# Mutations in a minibinder against transcription elongation factor GreA

The target was transcription elongation factor GreA from Chloroflexota.

Target sequence: MEAVTLTSEGYQELKAELSALQGERPGIADDIRKAAADKDFHENAPLDAAKDHQGMVEARIRQLETILKSAVVTTKKGDSAKVILGSTVTLQDLSSNEELRYTLVNPSEASPSKGKLSIDSPTGKALLSRRQGETIAVAAPAGTLHYRIARIDN

Starting binder sequence: SNLLKILALKSIKYAKKYEERRGGDPKKLKDLMKEYEEKFKKNPKMKRDDYKKLKEEIKEILKQ

Computed backbone of the complex, before any changes:
């Protein structure tokens, strides 16, 4: 069983979704009851559709329960501010004094134009587990880039 | 009846959410939703065969 790492906001969002789906159960049961009350149909499409819907909702509920049971929730109050998955970092380019901001994400969520940097990228790898004030060096096509970690927001 | 139509639209909505969660493009499912909303304006009655066709169309879209 592999633990899922979530931000506190992500965890609360999944809890809210689970609660909302659980709240749908009475309505789903009512839809099934209403559809089943039509005994004149040998084939009952509304009943089939209501049961299909129930299946989709219950499957999602089970998925959410599994995720939330095994979740590891990252906090902003780590004993020391380290760069982790989900961190937003402010980097200072040591050659130009330019500031850059990136949020570290899984590769599937990467969008450099939106400031979402993959943890598997050269820069992302160099940032992981680093602390505020540390300097990193990143190999790039135009040469080696040197950054200082000015700020970490977890 | 109204129930079958409501459930048909819910099916498309849930498929769209499923597609979004797995990183897919929900455009085909958004278009399908619009198509069925327009169908229900022209013919408010949904038949058993129409629901079966919708299920297959959703399945085909999600295979990609």
């Amino acid at each position: 069983m592999e633990a899922v790492t979530l931000t506190s906001e992500g965890y609360q969002e999944l809890k809210a979704e689970l609660s909302a789906l659980q709240g749908e159960r009475p309505g789903i049961a009512d839809d099934i009851r209403k559809a089943a009350a039509d005994k004149d149909f040998h084939e009952n499409a509304p009943l089939d559709a209501a049961k299909d819907h129930q299946g989709m909702v219950e499957a999602r509920i089970r998925q959410l329960e599994t995720i939330l049971k095994s979740a590891v929730v990252t906090t902003k109050k780590g004993d020391s501010a380290k760069v982790i998955l989900g961190s937003t970092v402010t980097l200072q380019d040591l050659s130009s004094n330019e500031e850059l901001r990136y949020t570290l994400v899984n590769p599937s969520e990467a969008s450099p134009s939106k400031g979402k940097l993959s943890i598997d990228s050269p820069t992302g790898k160099a940032l992981l587990s680093r602390r505020q004030g540390e300097t990193i060096a990143v190999a790039a096509p135009a040469g080696t880039l040197h950054y200082r970690i000015a700020r970490i927001d977890n | 009846s109204n129930l079958l139509k409501i459930l048909a639209l819910k099916s498309i909505k849930y498929a769209k959410k499923y597609e979004e969660r797995r990183g897919g493009d929900p455009k085909k499912l958004k278009d399908l939703m619009k198509e069925y909303e327009e169908k229900f304006k022209k013919n408010p009655k949904m038949k058993r065969d129409d629901y079966k066709k919708l299920k297959e169309e959703i399945k085909e879209i999600l295979k990609q």

All structures and outcomes described here were predicted by computation, and none was measured in a laboratory.

## The face of binder helix 1

Carrying L7Y, the binder formed a stronger predicted interaction with the target than the starting design did. In helix 1, L7 had packed against target A49, A50 and H53. Tyrosine kept those contacts and also reached target D31, packing against it and forming a hydrogen bond. A long ring with a polar tip plausibly suited this mixed surface, although the pose also shifted: binder K10 gained a salt bridge to target E24, binder L3 met target P46, and binder Y51 lost its hydrogen bond to target D52. This mutant became the running best.

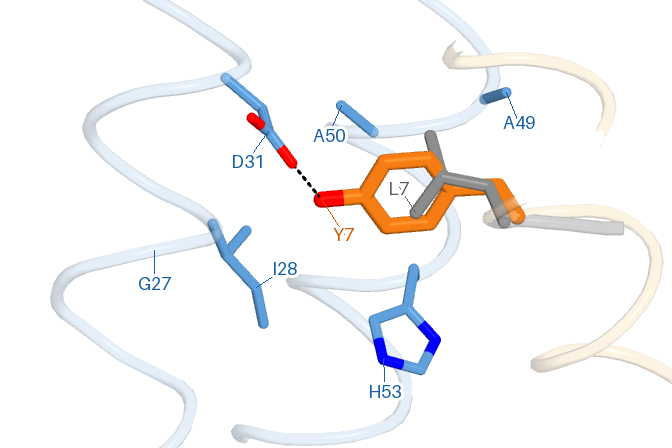
L7Y near target G27, I28, D31, A49, A50 and H53, with the old binder overlaid on the new pose, the old side chain gray, the new one orange and target residues blue. Throughout, dashed lines are the polar contacts of just the one model drawn; the text goes by what most predictions agree on, which may be fewer bonds.

Y18F was predicted to bind on a level with the running best. Neither residue at this helix 1 position made a steady target contact, so removing the hydroxyl presumably changed little at the interface. Y18 was retained.

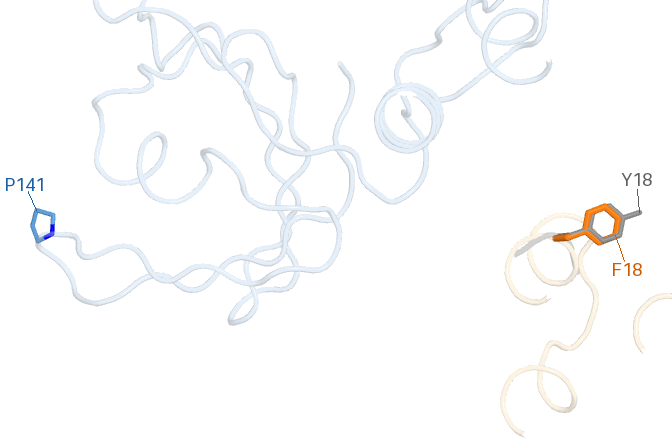
Y18F, shown with target P141.

The model indicated improved binding for Y14F. Binder Y14 had packed against target L21, H53 and V57 and hydrogen-bonded to E24. Phenylalanine gave up L21 and E24, kept H53 and V57, and added M56 and R60. Without a hydroxyl to satisfy, the ring may have settled more readily against the nonpolar parts of these side chains. L7Y/Y14F became the running best.

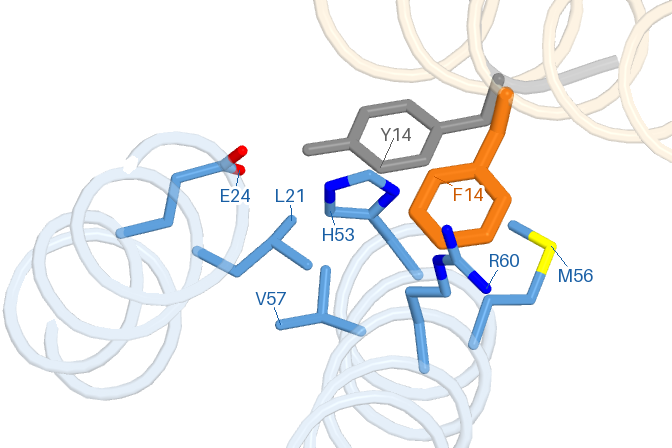
Y14F among target L21, E24, H53, M56, V57 and R60.

## Binder helix 3

With Y51V, predicted binding deteriorated sharply relative to the running best. Binder Y51 had rested against target A49, and the valine mutant could not be placed on the target with confidence. A short, branched side chain may have failed to span the gap or suited the helix poorly, but there were no reliable new contacts to test either idea. The tyrosine stayed.

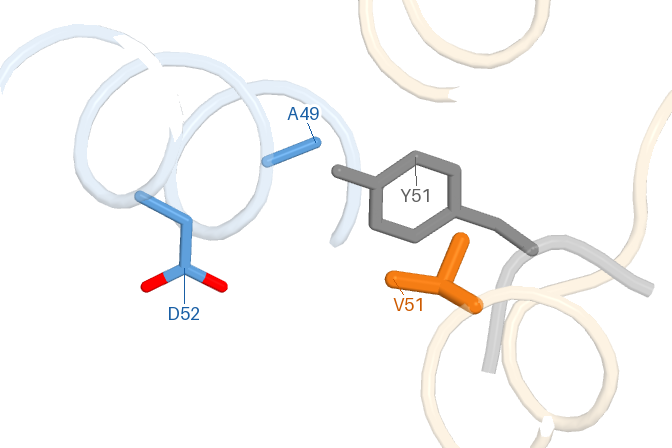
Y51V beside target A49 and D52.

The K55Y mutant formed a predicted interaction that matched that of the running best. Its ring packed against target D52, replacing the salt bridge made by binder K55. The pose shifted as well. Binder Y7 moved its hydrogen bond to the backbone of target D31 and exchanged H53 for P46, while binder K10 gained a salt bridge to D31 and binder L3 lost contact with it. The charge at position 55 thus appeared replaceable, but the mutation was not adopted.

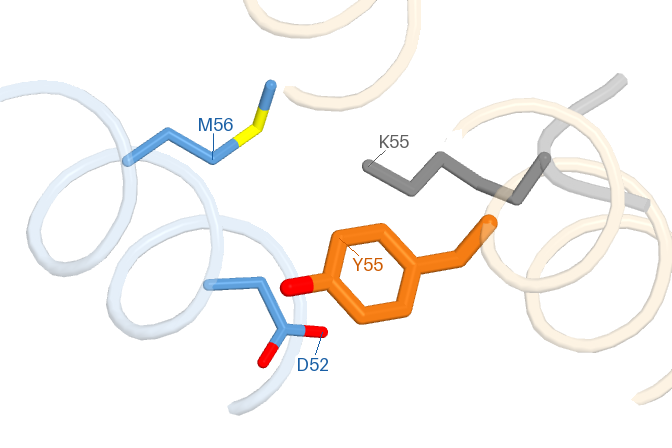
K55Y beside target D52 and M56.

R48N was placed level with the running best in predicted binding. Binder R48 had packed against target A45. Asparagine preserved this contact and both packed against and hydrogen-bonded to E43 in the adjoining target loop. A shorter, neutral polar residue was therefore accommodated without evident benefit, and R48 was kept.

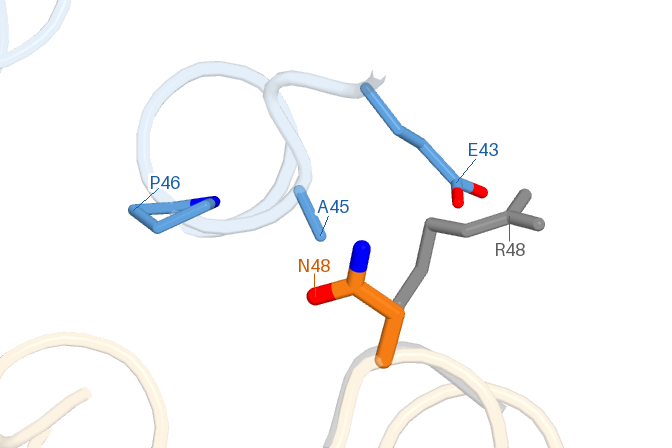
R48N near target E43, A45 and P46.

## Charged contacts at target E17, R60 and D52

For R21D, the model indicated severely impaired binding. In helix 1, binder R21 had formed a salt bridge with target E17 and packed against target R60 despite their like charges. Aspartate formed a salt bridge with R60 but lost both the E17 bridge and the packing, and binder K17 now lay close to the like-charged R60. The original contacts seemed to be worth more than the new charge pair, so R21 remained.

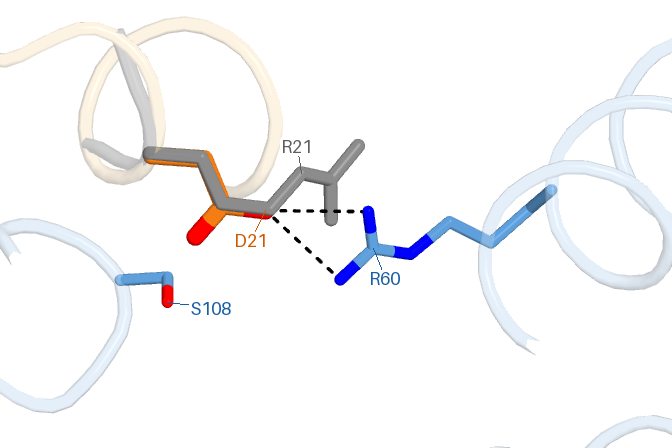
R21D near target R60 and S108, with the old binder overlaid on the new pose.

Predicted binding fell far below that of the running best with K55I. Isoleucine lost the salt bridge to target D52 and only grazed D52 and M56. The pose shifted, with the same changes around binder L3, Y7 and K10 as in the tolerated K55Y mutant, so these could hardly explain the decline. More plausibly, lysine and tyrosine each engaged D52, whereas the shorter isoleucine did not. K55 was retained.

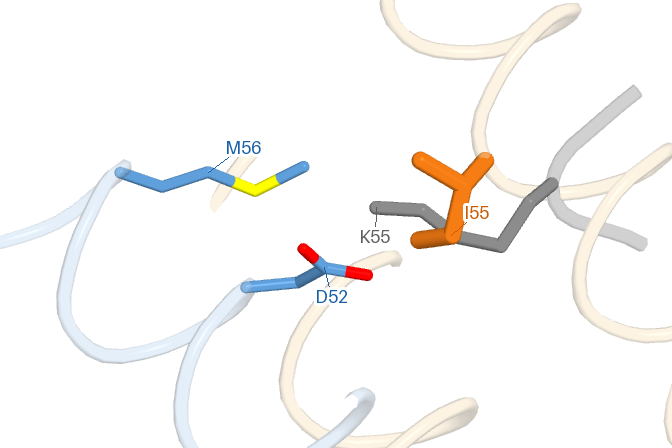
K55I beside target D52 and M56.

Carrying R21E, the binder formed a weaker predicted interaction than the running best. Like aspartate, glutamate paired with target R60 while giving up the packing against it and the salt bridge to target E17. The decline was smaller than with R21D, perhaps because of the longer reach, but the reversed charge was again not adopted.

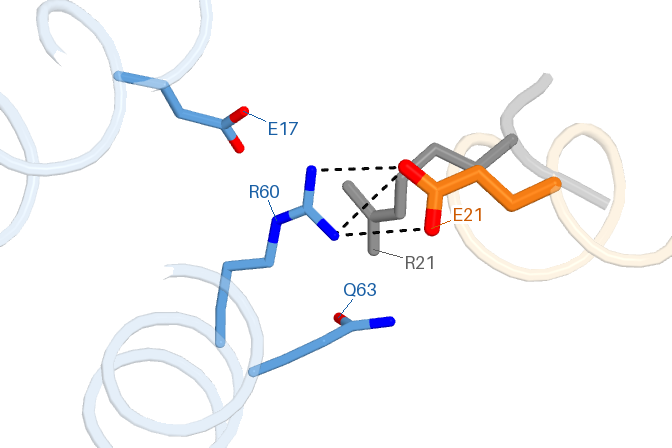
R21E near target E17, R60 and Q63.

## The patch at target A45 and P46

Predictions placed L4A level with the running best. Near the start of helix 1, L4 had packed against target A45 and P46, and alanine reached only P46. Elsewhere, binder R48 gained a salt bridge to target D48, and binder Y51 packed against D48 and hydrogen-bonded to target D52. These gains may have offset the smaller side chain. The mutation was not carried forward.

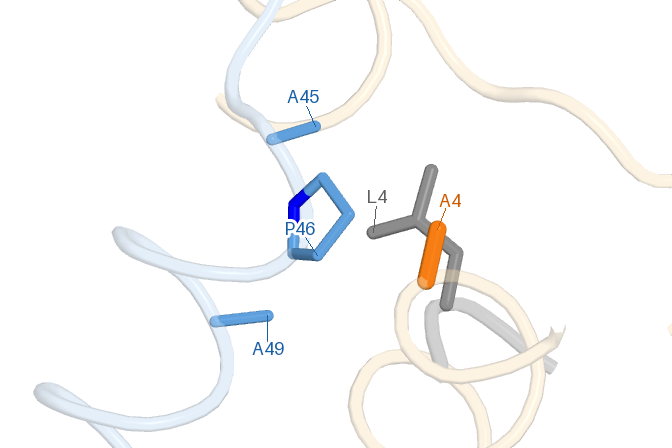
L4A near target A45, P46 and A49.

Modelled binding improved with L4I. Isoleucine packed against target A45 and P46 just as leucine had, and the contacts that changed lay elsewhere. Binder K47 now packed against target E43, while binder R48 hydrogen-bonded to the backbone of target H42 and, through its own backbone, to E43. Binder R48 left target A45, and binder L3 left P46. The different branching may have seated the binder better against the target loop. L4I/L7Y/Y14F became the running best.

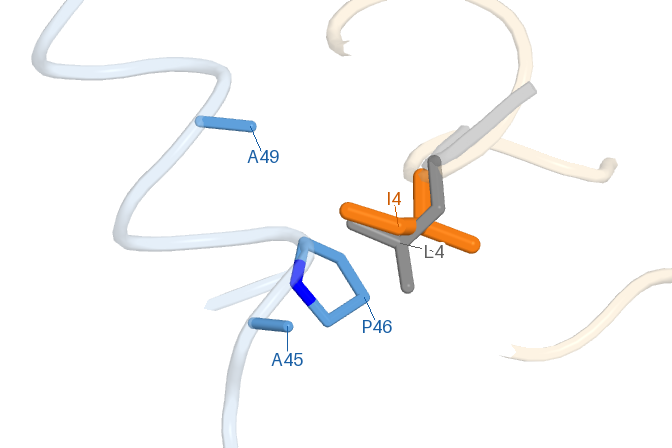
L4I near target A45, P46 and A49.

## Target E17, R60 and D52 in the I4 background

When R21D was introduced into the new running best, predicted binding deteriorated. The salt bridge to target E17 and the packing against target R60 were lost, and this time aspartate made only marginal contact with R60. Binder K17 again approached that arginine. The penalty was smaller than in the earlier background, a difference the contacts did not explain. R21 was kept.

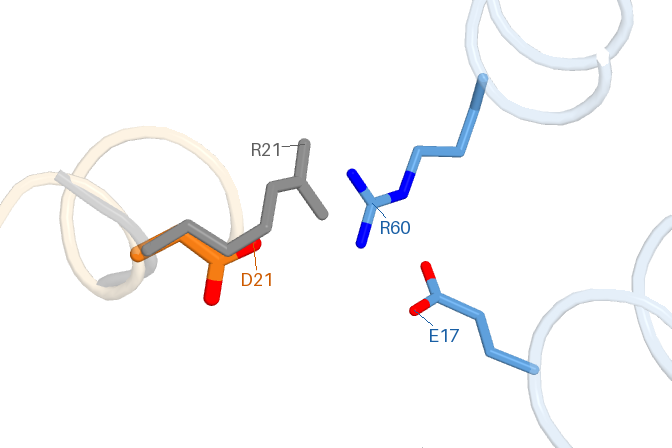
R21D near target E17 and R60.

With K55I in this background, the predicted interaction was far weaker than that of the running best. Binder K55 had still formed its salt bridge with target D52, whereas the mutant yielded no dependable pose from which to read contacts. The result agreed with the earlier rejection of isoleucine here, and lysine stayed.

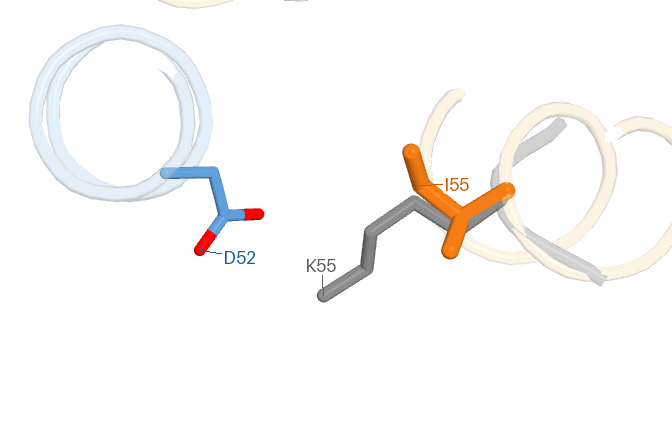
K55I beside target D52, with the mutant overlaid on the earlier design's pose.

## Helix 1 against target E24, D31 and H53

K10Y fell far below the running best in predicted binding. Binder K10 had both packed against target H53 and formed a salt bridge with target E24. Tyrosine kept only the packing, and binder K47 also lost contact with target E43. An uncharged ring apparently could not substitute for the lysine's pairing with an acidic side chain. K10 was retained.

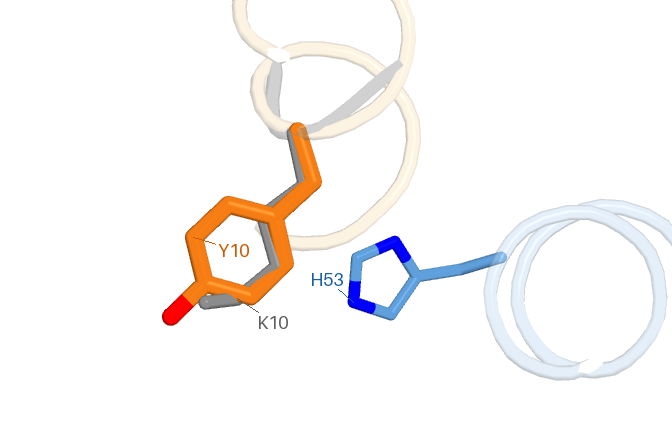
K10Y beside target H53, with the old binder overlaid on the new pose.

The model indicated greatly impaired binding for Y7N. Asparagine still touched target A49 and A50 but lost the packing against D31 and H53 and the hydrogen bond to D31. Binder K10 also lost its salt bridge to target E24, and new packing of binder L3 against target K34 and A35 did not compensate. The small amide was probably unable to fill the space occupied by the ring, and Y7 remained.

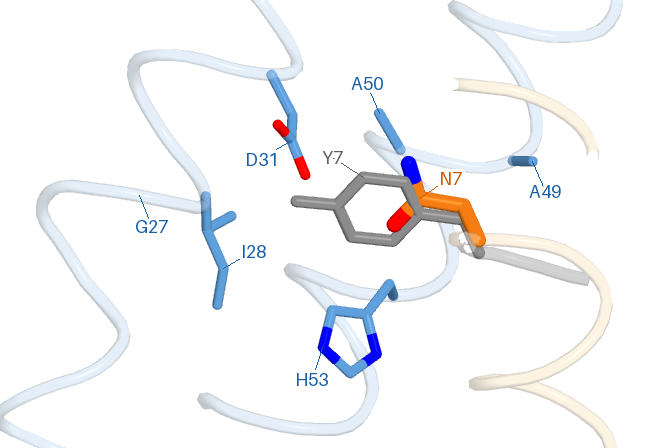
Y7N among target G27, I28, D31, A49, A50 and H53.

With K10I, predicted binding dropped steeply relative to the running best. Isoleucine retained the packing against target H53 but could not pair with target E24, and binder F14 lost contact with target R60. Both aromatic and aliphatic replacements had thus kept H53 and fared poorly, pointing to the lost salt bridge as the likely common cause. The mutation was discarded.

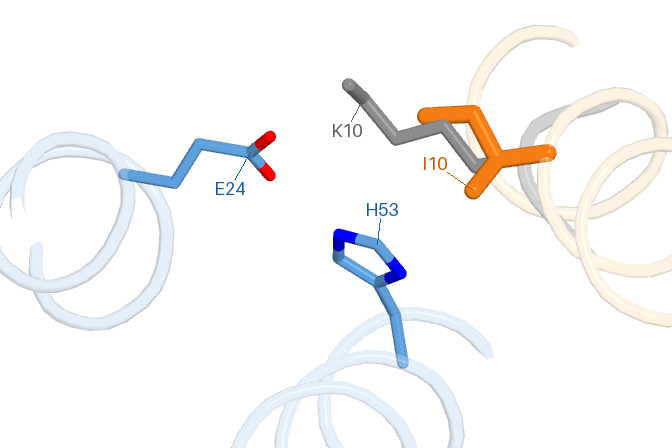
K10I near target E24 and H53.

Carrying Y7Q, the binder formed a much weaker predicted interaction than the running best. Glutamine preserved a hydrogen bond to target D31 and contact with A49 and A50, but not the packing against D31 and H53. Binder K10 switched its salt bridge from target E24 to D31, binder L3 moved from D31 to P46, and binder F14 lost target H53. The hydrogen bond alone therefore seemed insufficient without the ring's bulk, and Y7 was kept.

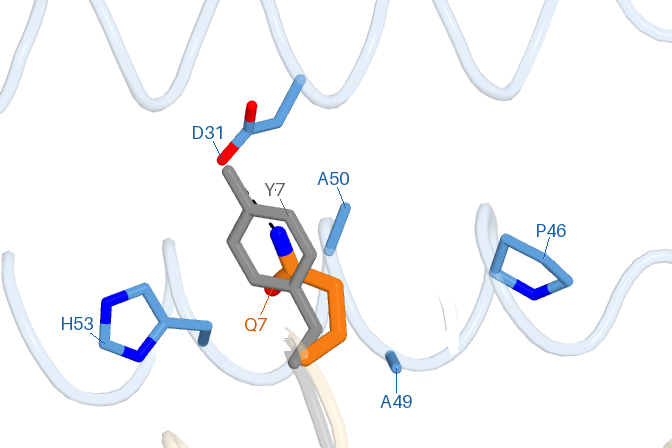
Y7Q among target D31, P46, A49, A50 and H53, with the old binder overlaid on the new pose.

Predictions placed L3R far below the running best. Binder L3 had packed against target D31, and arginine replaced this contact with a salt bridge. Meanwhile, binder F14 lost target R60, and binder R48 lost its hydrogen bonds to target H42 and E43. The new charge pair may have come at the cost of the wider fit, and L3 was retained.

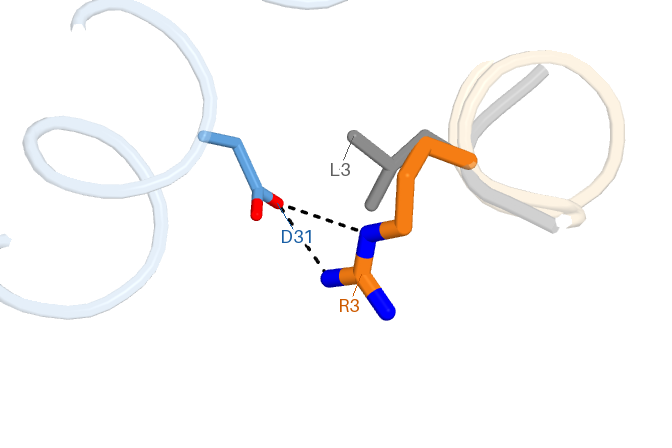
L3R beside target D31, with the old binder overlaid on the new pose.

## The complete interface

The best design overall was L4I/L7Y/Y14F. It was predicted to bind far better than the starting design, and its interface was modelled with confidence.

Final binder sequence: SNLIKIYALKSIKFAKKYEERRGGDPKKLKDLMKEYEEKFKKNPKMKRDDYKKLKEEIKEILKQ

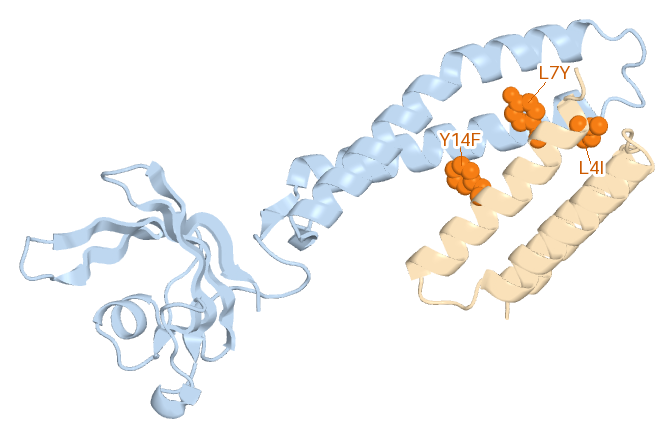
The whole final complex, with the target pale blue, the binder pale orange and side chains that differ from the start shown as orange spheres.

Along binder helix 1, the predictions favored tyrosine at position 7, spanning target D31, A49, A50 and H53, and phenylalanine at position 14, against target H53, M56, V57 and R60. They also favored leucine at position 3 beside target D31, isoleucine at position 4 on target A45 and P46, and the positive charges of binder K10 and R21 opposite target E24 and E17, respectively.

In helix 3, they favored tyrosine at position 51, which in the final design lay against target D48, A49 and D52, and a side chain at position 55 able to engage D52, either lysine or tyrosine. Position 48 tolerated asparagine, and position 18, which made no steady contact, tolerated phenylalanine.

The predictions disfavored amides at position 7, uncharged bulky residues at 10, acids at 21, arginine at 3, and the branched valine and isoleucine at 51 and 55, respectively. New salt bridges did not improve modelled binding when they displaced existing packing, as at positions 3 and 21.